The target is a nucleoplasmin-like domain-containing protein from Enterobacterales.

Target sequence: MITPLGKYQEWTCCVIGEKLSVVRGLIYILDKPEIEHPQQLQLVFSNNEKSVNFKCGKDGSSLELTYIPLQENDLGEYGKEVIIDISHRPLFVHLLEKILIEVSLVFSSMENNYIGVKLVFEGCLSLMIVNIGDEINILDSFPISYEKDEGIKYYKL

Starting minibinder sequence: KERINTKEMLEKLLEFYKEEKGKDPNKTEKEILDAFVEDMKGYEFSGNQLFAAAKEGVEIIEAEEQ

Predicted structure:
Amino acid sequence: MITPLGKYQEWTCCVIGEKLSVVRGLIYILDKPEIEHPQQLQLVFSNNEKSVNFKCGKDGSSLELTYIPLQENDLGEYGKEVIIDISHRPLFVHLLEKILIEVSLVFSSMENNYIGVKLVFEGCLSLMIVNIGDEINILDSFPISYEKDEGIKYYKL
Amino acid sequence: KERINTKEMLEKLLEFYKEEKGKDPNKTEKEILDAFVEDMKGYEFSGNQLFAAAKEGVEIIEAEEQ
């Protein structure tokens, strides 16, 4: 059985030292695009044949890593999801063409589970992709009170 | 109101679908989803969660019917 750790370790080996080139979101739209909470988040690194996608795990608290291509879906009156290039949004724009230096898993004691991943790029720029409330949240850092209350721990890969 | 996650919602949707198809095999997936949303009024959830569960539920149902 390949654990979530094993998938992240394999991915990390492929992308450390590579530059971030494109960020895409699979974005839910009913009334307005929910760009802040993508259904899936895709990161494309230079010299990488396969793009990685992140989505919330079926257990409700984990973050899953997959290589299955993004796919748009339409459920009529219940909304649709579309692929949007979000590379130039504030959280990502300063990371474009930066080298990825470190990947850590994000563990939550409150959830008793690994809820996501923290990426550190050259220039001490960080990005976190975490499952909070059964949806993707994208941050540069947690508030200190949140880290304490949720018992957040980082495990470098 | 009770908070529900997407996995729990998917499980409930699949059970609901099976029951409704057993009662009326001619019901469409849309008719069943509409009824399911009404059945879920006692829970707190977002449109995001409903969409994710419905998308995966339809995929599972269609795969099983093949």
């Amino acid at each position: 059985m390949i654990t979530p750790l094993g998938k992240y370790q394999e991915w990390t080996c492929c992308v450390i030292g590579e530059k971030l080139s494109v960020v895409r979101g699979l974005i839910y739209i009913l009334d307005k695009p929910e760009i802040e909470h993508p259904q899936q988040l895709q990161l494309v690194f230079s010299n990488n044949e396969k793009s990685v996608n992140f989505k919330c795990g079926k257990d409700g608290s984990s973050l899953e890593l997959t290589y299955i291509p993004l796919q748009e879906n339409d459920l009529g009156e219940y909304g649709k999801e579309v692929i949007i290039d979000i590379s130039h949004r504030p959280l990502f724009v300063h990371l474009l063409e930066k080298i990825l230096i470190e990947v850590s898993l994000v563990f939550s004691s409150m959830e008793n589970n690994y809820i996501g991943v923290k990426l550190v790029f050259e220039g001490c720029l960080s990005l976190m992709i975490v499952n909070i409330g059964d949806e993707i949240n994208i941050l540069d850092s947690f508030p200190i009170s949140y880290e304490k209350d949720e018992g957040i721990k980082y495990y470098k890969l | 109101k009770e908070r529900i996650n997407t996995k729990e919602m998917l499980e409930k949707l699949l059970e609901f679908y099976k029951e409704e198809k057993g009662k009326d095999p001619n019901k469409t997936e849309k008719e069943i989803l509409d009824a399911f949303v009404e059945d879920m009024k006692g829970y707190e959830f977002s449109g995001n969660q409903l969409f994710a569960a419905a998308k995966e539920g339809v995929e599972i149902i269609e795969a099983e019917e093949q």

All structures and binding outcomes described here are computed, not measured.

What verdict would you give D34->E for binding the target? Favourable; predicted binding goes up from the starting design. In binder helix 2, D34 hydrogen bonds to the target's Y78 and lies near the like-charged E77. Glutamate does the same, but also rests against Y78 and adds a backbone hydrogen bond to it, so its extra reach may help here. Elsewhere, binder N48 gains a hydrogen bond to the target's H37 backbone, while binder V37 loses contact with Y78. This variant becomes the reference, the design that later variants build on until one improves on it.

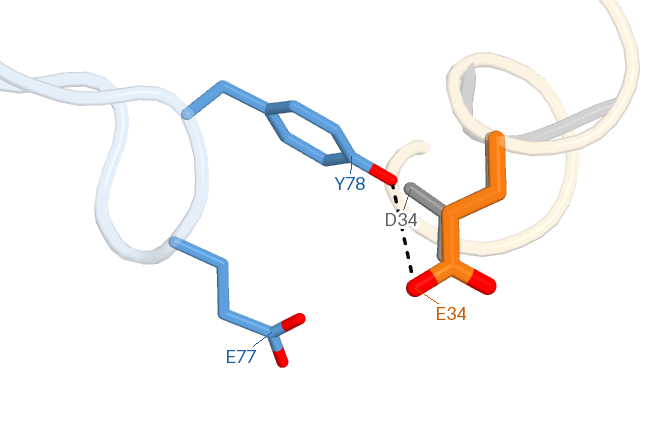
D34->E beside target E77 and Y78, with the old binder laid onto the new pose, the old side chain gray, the new one orange and target residues blue. Here and below, any dashes link polar atoms that lie close in one sampled model; the text counts only contacts that most of the models share.

Does N48->G leave the binder binding better or worse than the reference? Worse, by prediction. From binder helix 3, N48 hydrogen bonds to the target's Q39, E135 and H37 backbone. Glycine only grazes target Y28 and Q39, and binder E34 also loses a hydrogen bond to target Y78. Removing the amide probably dismantles a useful polar network, and N48 stays.

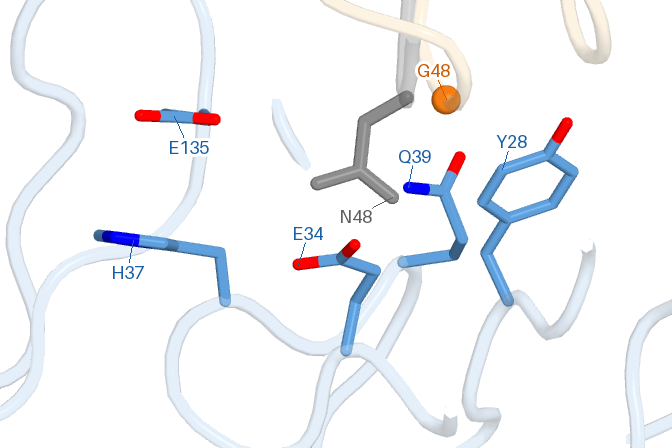
N48->G with target Y28, E34, H37, Q39 and E135.

With E34->D + A52->S, would the binder hold the target more firmly? No, its modelled hold is less firm. In helix 3, serine turns alanine's faint contact with target Q39 into a hydrogen bond, but in helix 2, aspartate gives up packing and a backbone hydrogen bond with target Y78. Undoing the first substitution could explain the decline, though serine's own effect is not isolated. The pair is dropped.

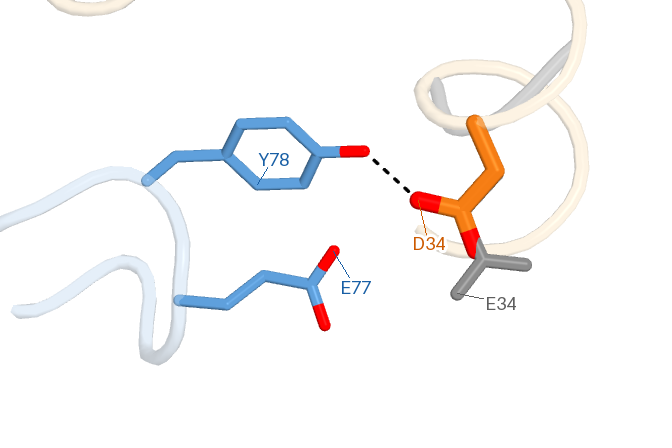
E34->D beside target E77 and Y78, with the old binder laid onto the new pose.

Do you think A54->G leaves the target more firmly bound than the reference does? No, predicted binding is far weaker. A54, in binder helix 3, only brushes target L75, yet the glycine variant cannot be placed reliably on the target. So small a contact hardly explains the loss; glycine's flexibility may instead unsettle the helix. The reference keeps alanine.

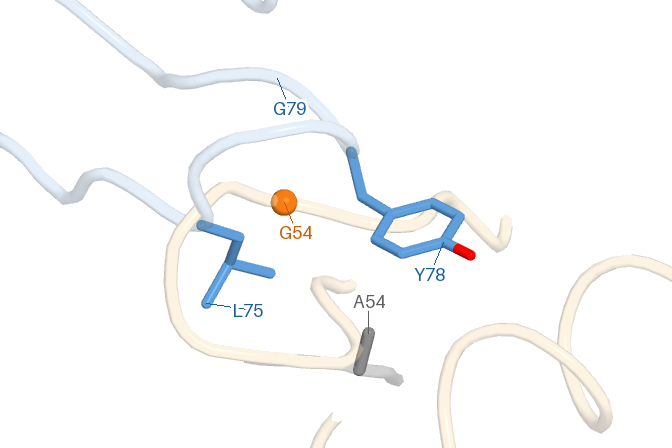
A54->G laid onto the earlier design's pose, near target L75, Y78 and G79.

Is binding gained or reduced with N48->G + A52->D? Reduced, the computation says. No dependable pose emerges for this helix 3 pair. It removes the amide that bonds to target H37, Q39 and E135, and puts a negative charge where alanine skims Q39. N48->G is already unfavourable alone, so aspartate's share is unknown. Neither is kept.

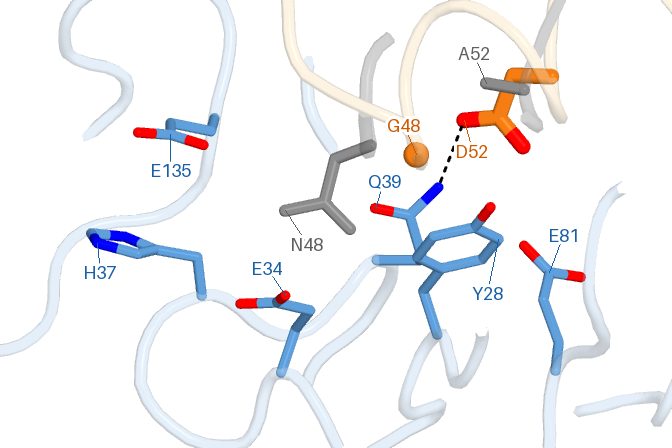
N48->G + A52->D with target residues including H37, Q39, E81 and E135.

Would ordering F51->V give you a better binder than the reference? No, one expected to be far worse. F51 extends from binder helix 3 across the target's Y28, N73, L75, G79, K80 and E81. With valine, no convincing bound arrangement is found. A small branched side chain probably cannot cover the surface that the aromatic ring does, and it is also less suited to a helix. F51 remains.

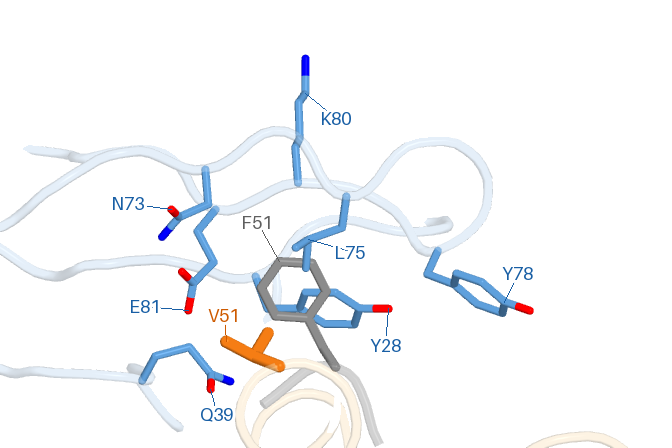
F51->V among target residues including Y28, N73, L75, K80 and E81.

How would you judge A54->Y for binding the target? Unfavourable; computed binding goes down. Alanine's light touch on target L75 gives way to an uncertain pose, so tyrosine's contacts cannot be described. Its large, rigid ring may fit poorly between binder helix 3 and the target. The reference stands.

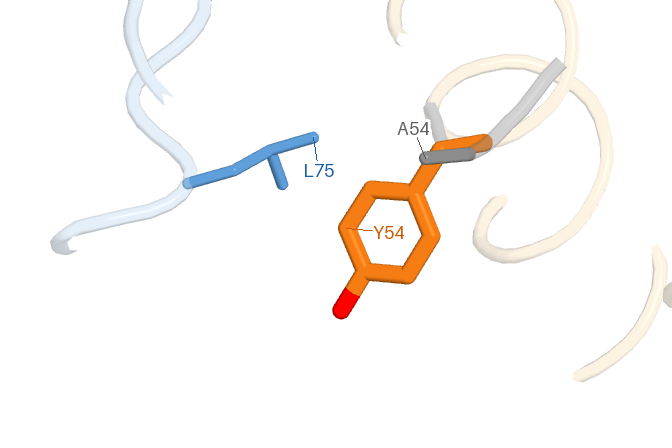
A54->Y next to target L75.

Does A54->L + E59->Q make the binder better or worse than the reference? Better, in the prediction. Both positions are in helix 3. Where alanine only brushes target L75, leucine settles against target Y78, while glutamine lightly meets target N73 from a position that had no steady contact. Binder V37 regains Y78 as binder E34 loses its packing and hydrogen bond there. Added nonpolar contact and less negative charge near an acidic surface could each help, but their effects are not separated. Both enter the reference.

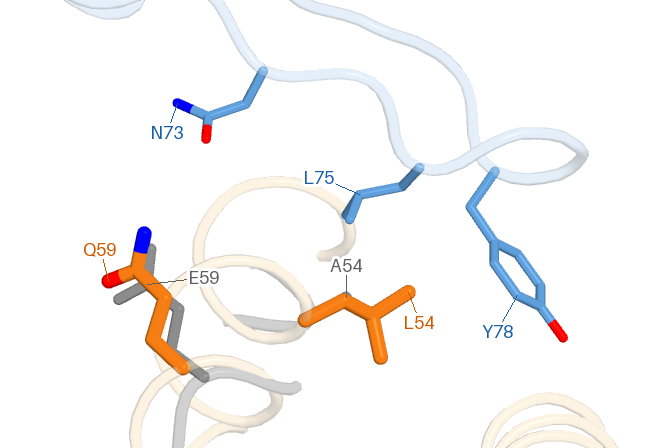
A54->L + E59->Q with target N73, L75 and Y78.

Would the binder hold on more firmly with G47->P? No, its predicted grip is about the same. At the start of binder helix 3, glycine scarcely reaches target Y28, whereas proline lies against it. Proline is often tolerated in a helix's first turn, which may be why it does no harm, but the added contact brings no evident benefit. G47 is retained.

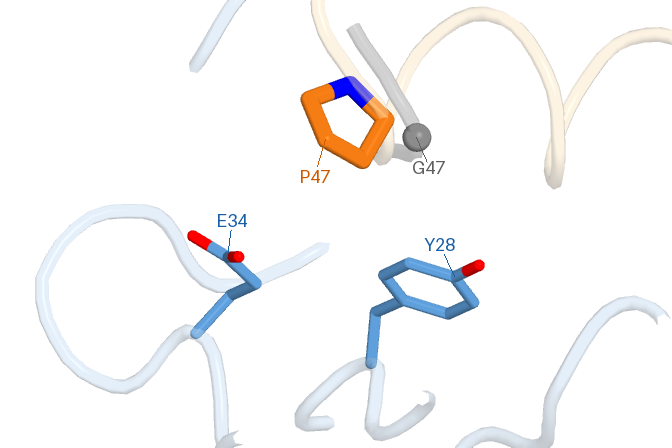
G47->P near target Y28 and E34.

Would you expect N48->Y to leave the target more firmly bound than the reference does? No, less firmly, as modelled. Tyrosine spreads from binder helix 3 over target H37, P38, Q39 and E135, with backbone hydrogen bonding involving P38 and Q39. However, asparagine's side-chain bonds to H37, Q39 and E135 disappear. This site seems to value a compact amide's bonding geometry above bulk, and the variant is set aside.

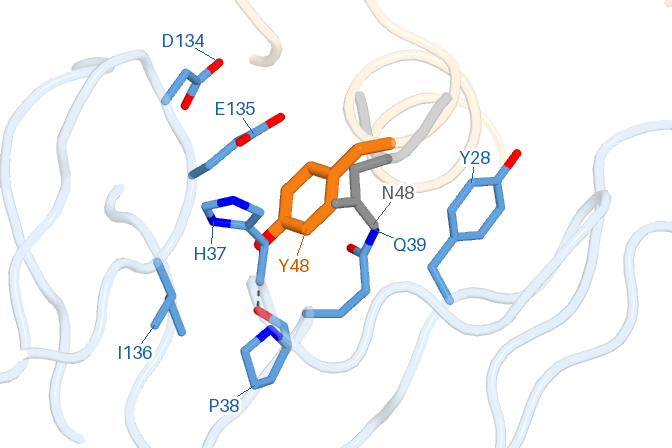
N48->Y with target residues including Y28, H37, P38, Q39 and E135.

Is binding gained or reduced with A52->Q? It is predicted to be reduced. Glutamine in binder helix 3 hydrogen bonds to target Q39 and E81, where alanine only skims Q39, and binder G47 gains a backbone bond to target Y28. But binder N48 loses its backbone-mediated bonds with target H37 and Q39. The new bonds may come at the expense of more useful ones, and A52 stays.

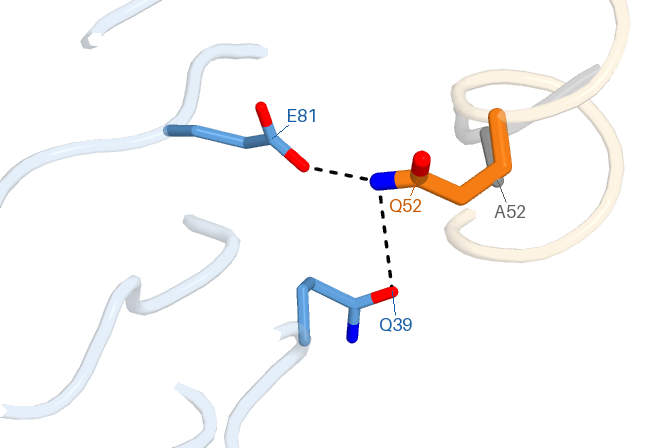
A52->Q beside target Q39 and E81.

Would ordering E56->R get you a better binder? No, a worse one, by computation. E56, in binder helix 3, forms a salt bridge with the target's K58, and arginine replaces that attraction with neighbouring positive charges. Binder Q49 also shifts its hydrogen bond from target D134 to the G133 backbone. Repulsion is a plausible cause of the decline. The reference keeps E56.

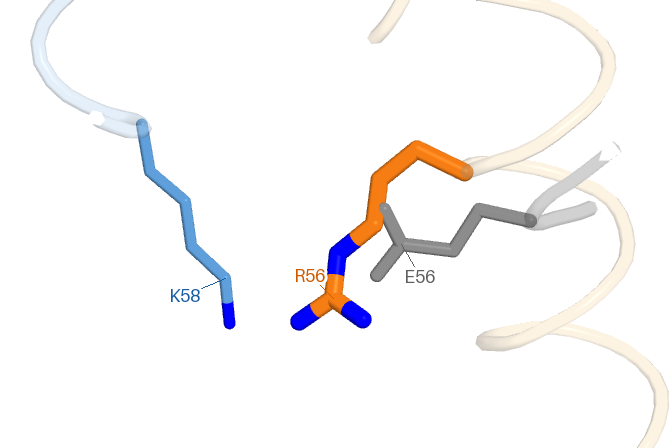
E56->R next to target K58.

What is your verdict on E34->D alone, in the present reference? Favourable; modelled binding goes up. Since A54->L + E59->Q, the binder's E34 has sat near target E77 without bonding to target Y78. Aspartate remains near that like charge but restores hydrogen bonding to Y78, and binder K30, also in helix 2, gains a salt bridge with E77. The preferred length at position 34 apparently depends on the surrounding binder residues. D34 is carried forward.

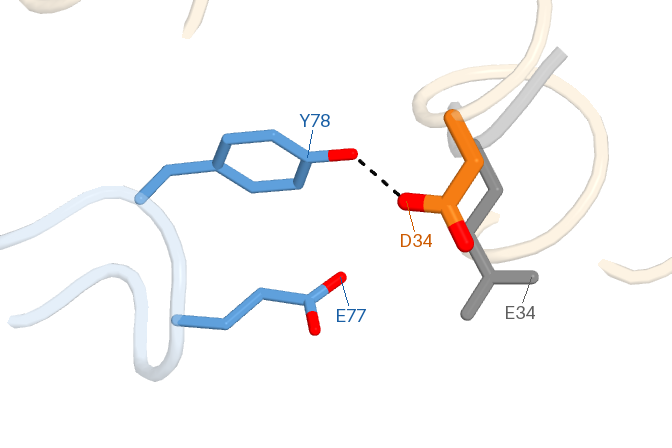
E34->D with target E77 and Y78.

Does K7->Q leave binding better or worse than the reference? Better, according to the prediction. Both side chains lean from binder helix 1 against the target's K58, so glutamine probably helps by keeping the contact without a like charge. Binder L33 also gains contact with target Y78. Binder E56 loses its salt bridge to K58, suggesting that this bridge is dispensable here. Q7 joins the reference.

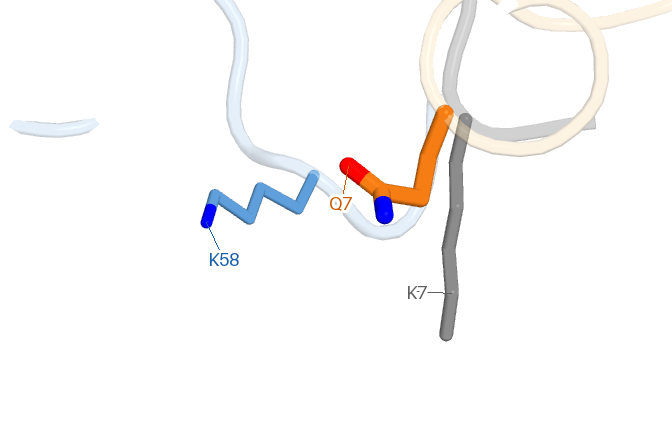
K7->Q beside target K58.

With A35->E, would the binder hold the target more firmly? No, computed binding is about as firm as before. Neither alanine nor glutamate at this helix 2 position makes lasting contact with the target, so the added charge probably has little to act on. The substitution is not adopted.

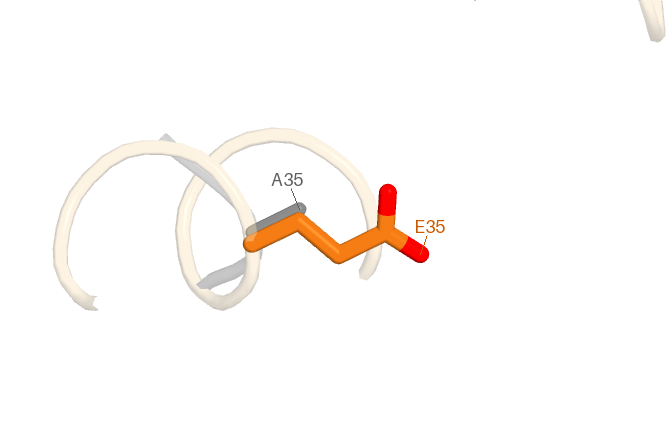
A35->E, with no target residue close enough to be drawn.

Do you suppose K55->R leaves the target more firmly bound than the reference does? No, about as firmly, by prediction. From binder helix 3, either residue lies along target N73 and E81 and forms a salt bridge with E81. The two long, positive side chains seem to do the same job, and K55 remains.

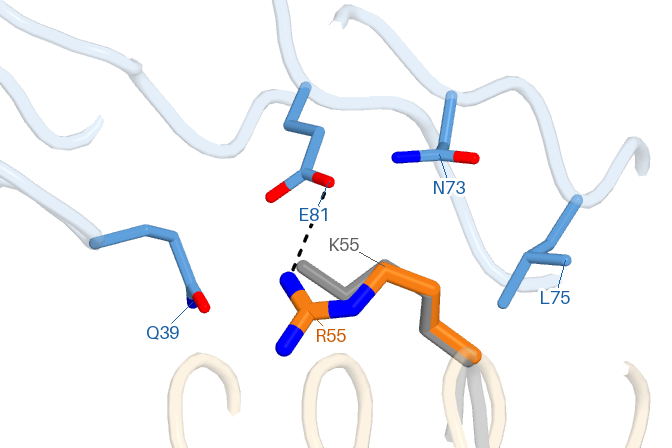
K55->R with target Q39, N73, L75 and E81.

Is binding gained or reduced with N48->E + Q49->S? Greatly reduced, as modelled. In binder helix 3, glutamate still touches target Q39 but loses asparagine's hydrogen bonds, and it may repel target E135. Serine keeps glutamine's hydrogen bond to target D134 without its packing. Binder S46 loses its bond to E135 and binder D34 its backbone bond to target Y78, although binder E56 pairs with target K58 again. Neither substitution can be blamed alone, and neither is kept.

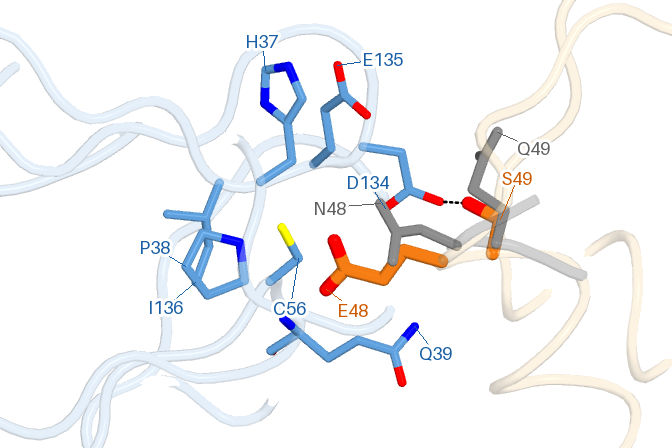
N48->E + Q49->S with target residues including H37, Q39, D134 and E135.

Would ordering V37->I give you a better binder than you have now? Yes, one expected to be better. Both residues reach from binder helix 2 to the target's Y78, and the only other contact change is the loss of binder D34's backbone bond to Y78. The contacts do not explain the gain, though isoleucine's extra carbon may fit the ring more snugly. I37 enters the reference.

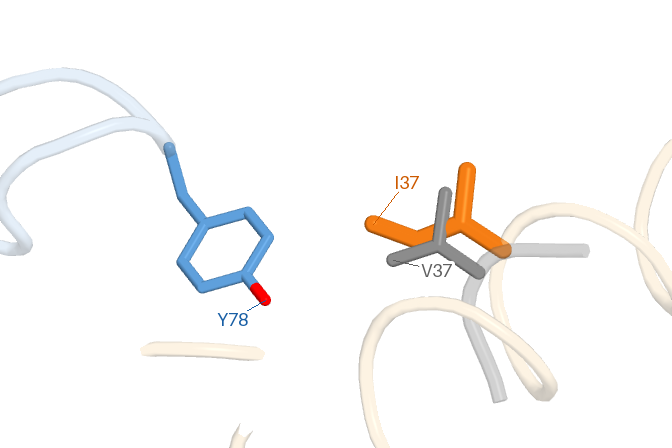
V37->I next to target Y78.

What verdict would you give T6->K? Neutral; predicted binding is flat. T6, in binder helix 1, hydrogen bonds to target D134 through both backbone and side chain. Lysine keeps backbone bonding and adds packing and a salt bridge with D134. The cost of ordering a long, well-hydrated side chain may offset these additions. T6 stays.

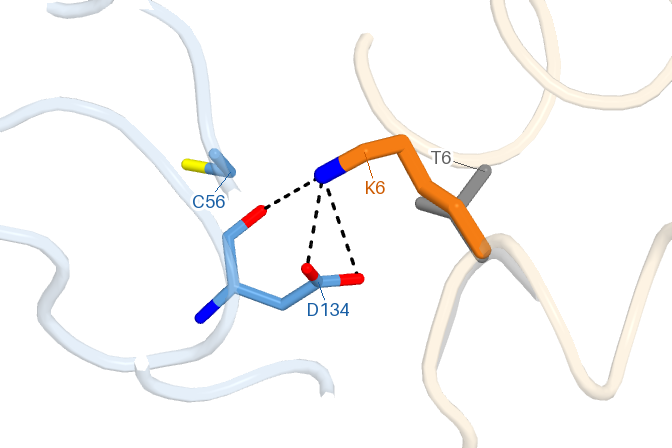
T6->K with target C56 and D134.

The best design of the series carries K7->Q + V37->I + A54->L + E59->Q, with position 34 back at its starting aspartate. It is predicted to bind far better than the start, and its interface is modelled with confidence.

Final minibinder sequence: KERINTQEMLEKLLEFYKEEKGKDPNKTEKEILDAFIEDMKGYEFSGNQLFAALKEGVQIIEAEEQ

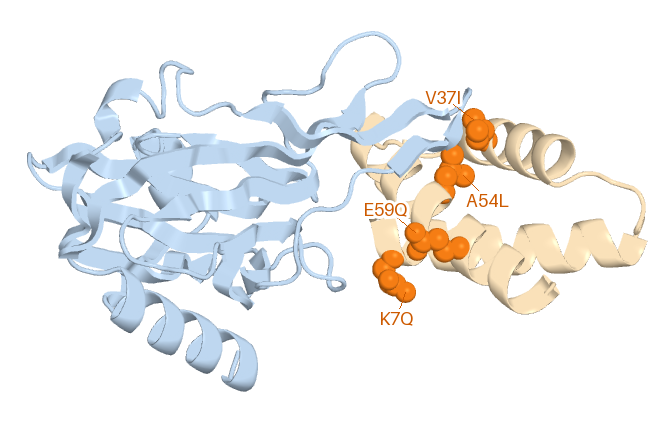
The whole final complex, with the target pale blue, the binder pale orange and the side chains that differ from the start shown as orange spheres.

The predictions favour a binder anchored by helix 3. Its aromatic F51 covers target Y28, L75 and G79 through E81, while the small neutral amide of N48 bonds to target H37, Q39 and E135. Lysine or arginine serves at binder position 55, opposite target E81. Around the target's Y78, the favoured design gathers nonpolar L33, I37 and L54, although L54 is only tested together with Q59. It also has an acidic residue at position 34 that can hydrogen bond to that tyrosine, aspartate in the final setting, with binder K30 pairing with target E77. Polar binder residues complete the interface: T6 and Q49 at target D134, S46 at target E135, and an uncharged Q7 at target K58.

The predictions argue against shrinking binder F51 to valine, replacing N48, putting glycine or tyrosine at position 54, enlarging A52 to glutamine, or placing positive charge at positions 7 or 56 beside the target's K58. They favour a closer fit around the existing anchors over new contacts that disturb them.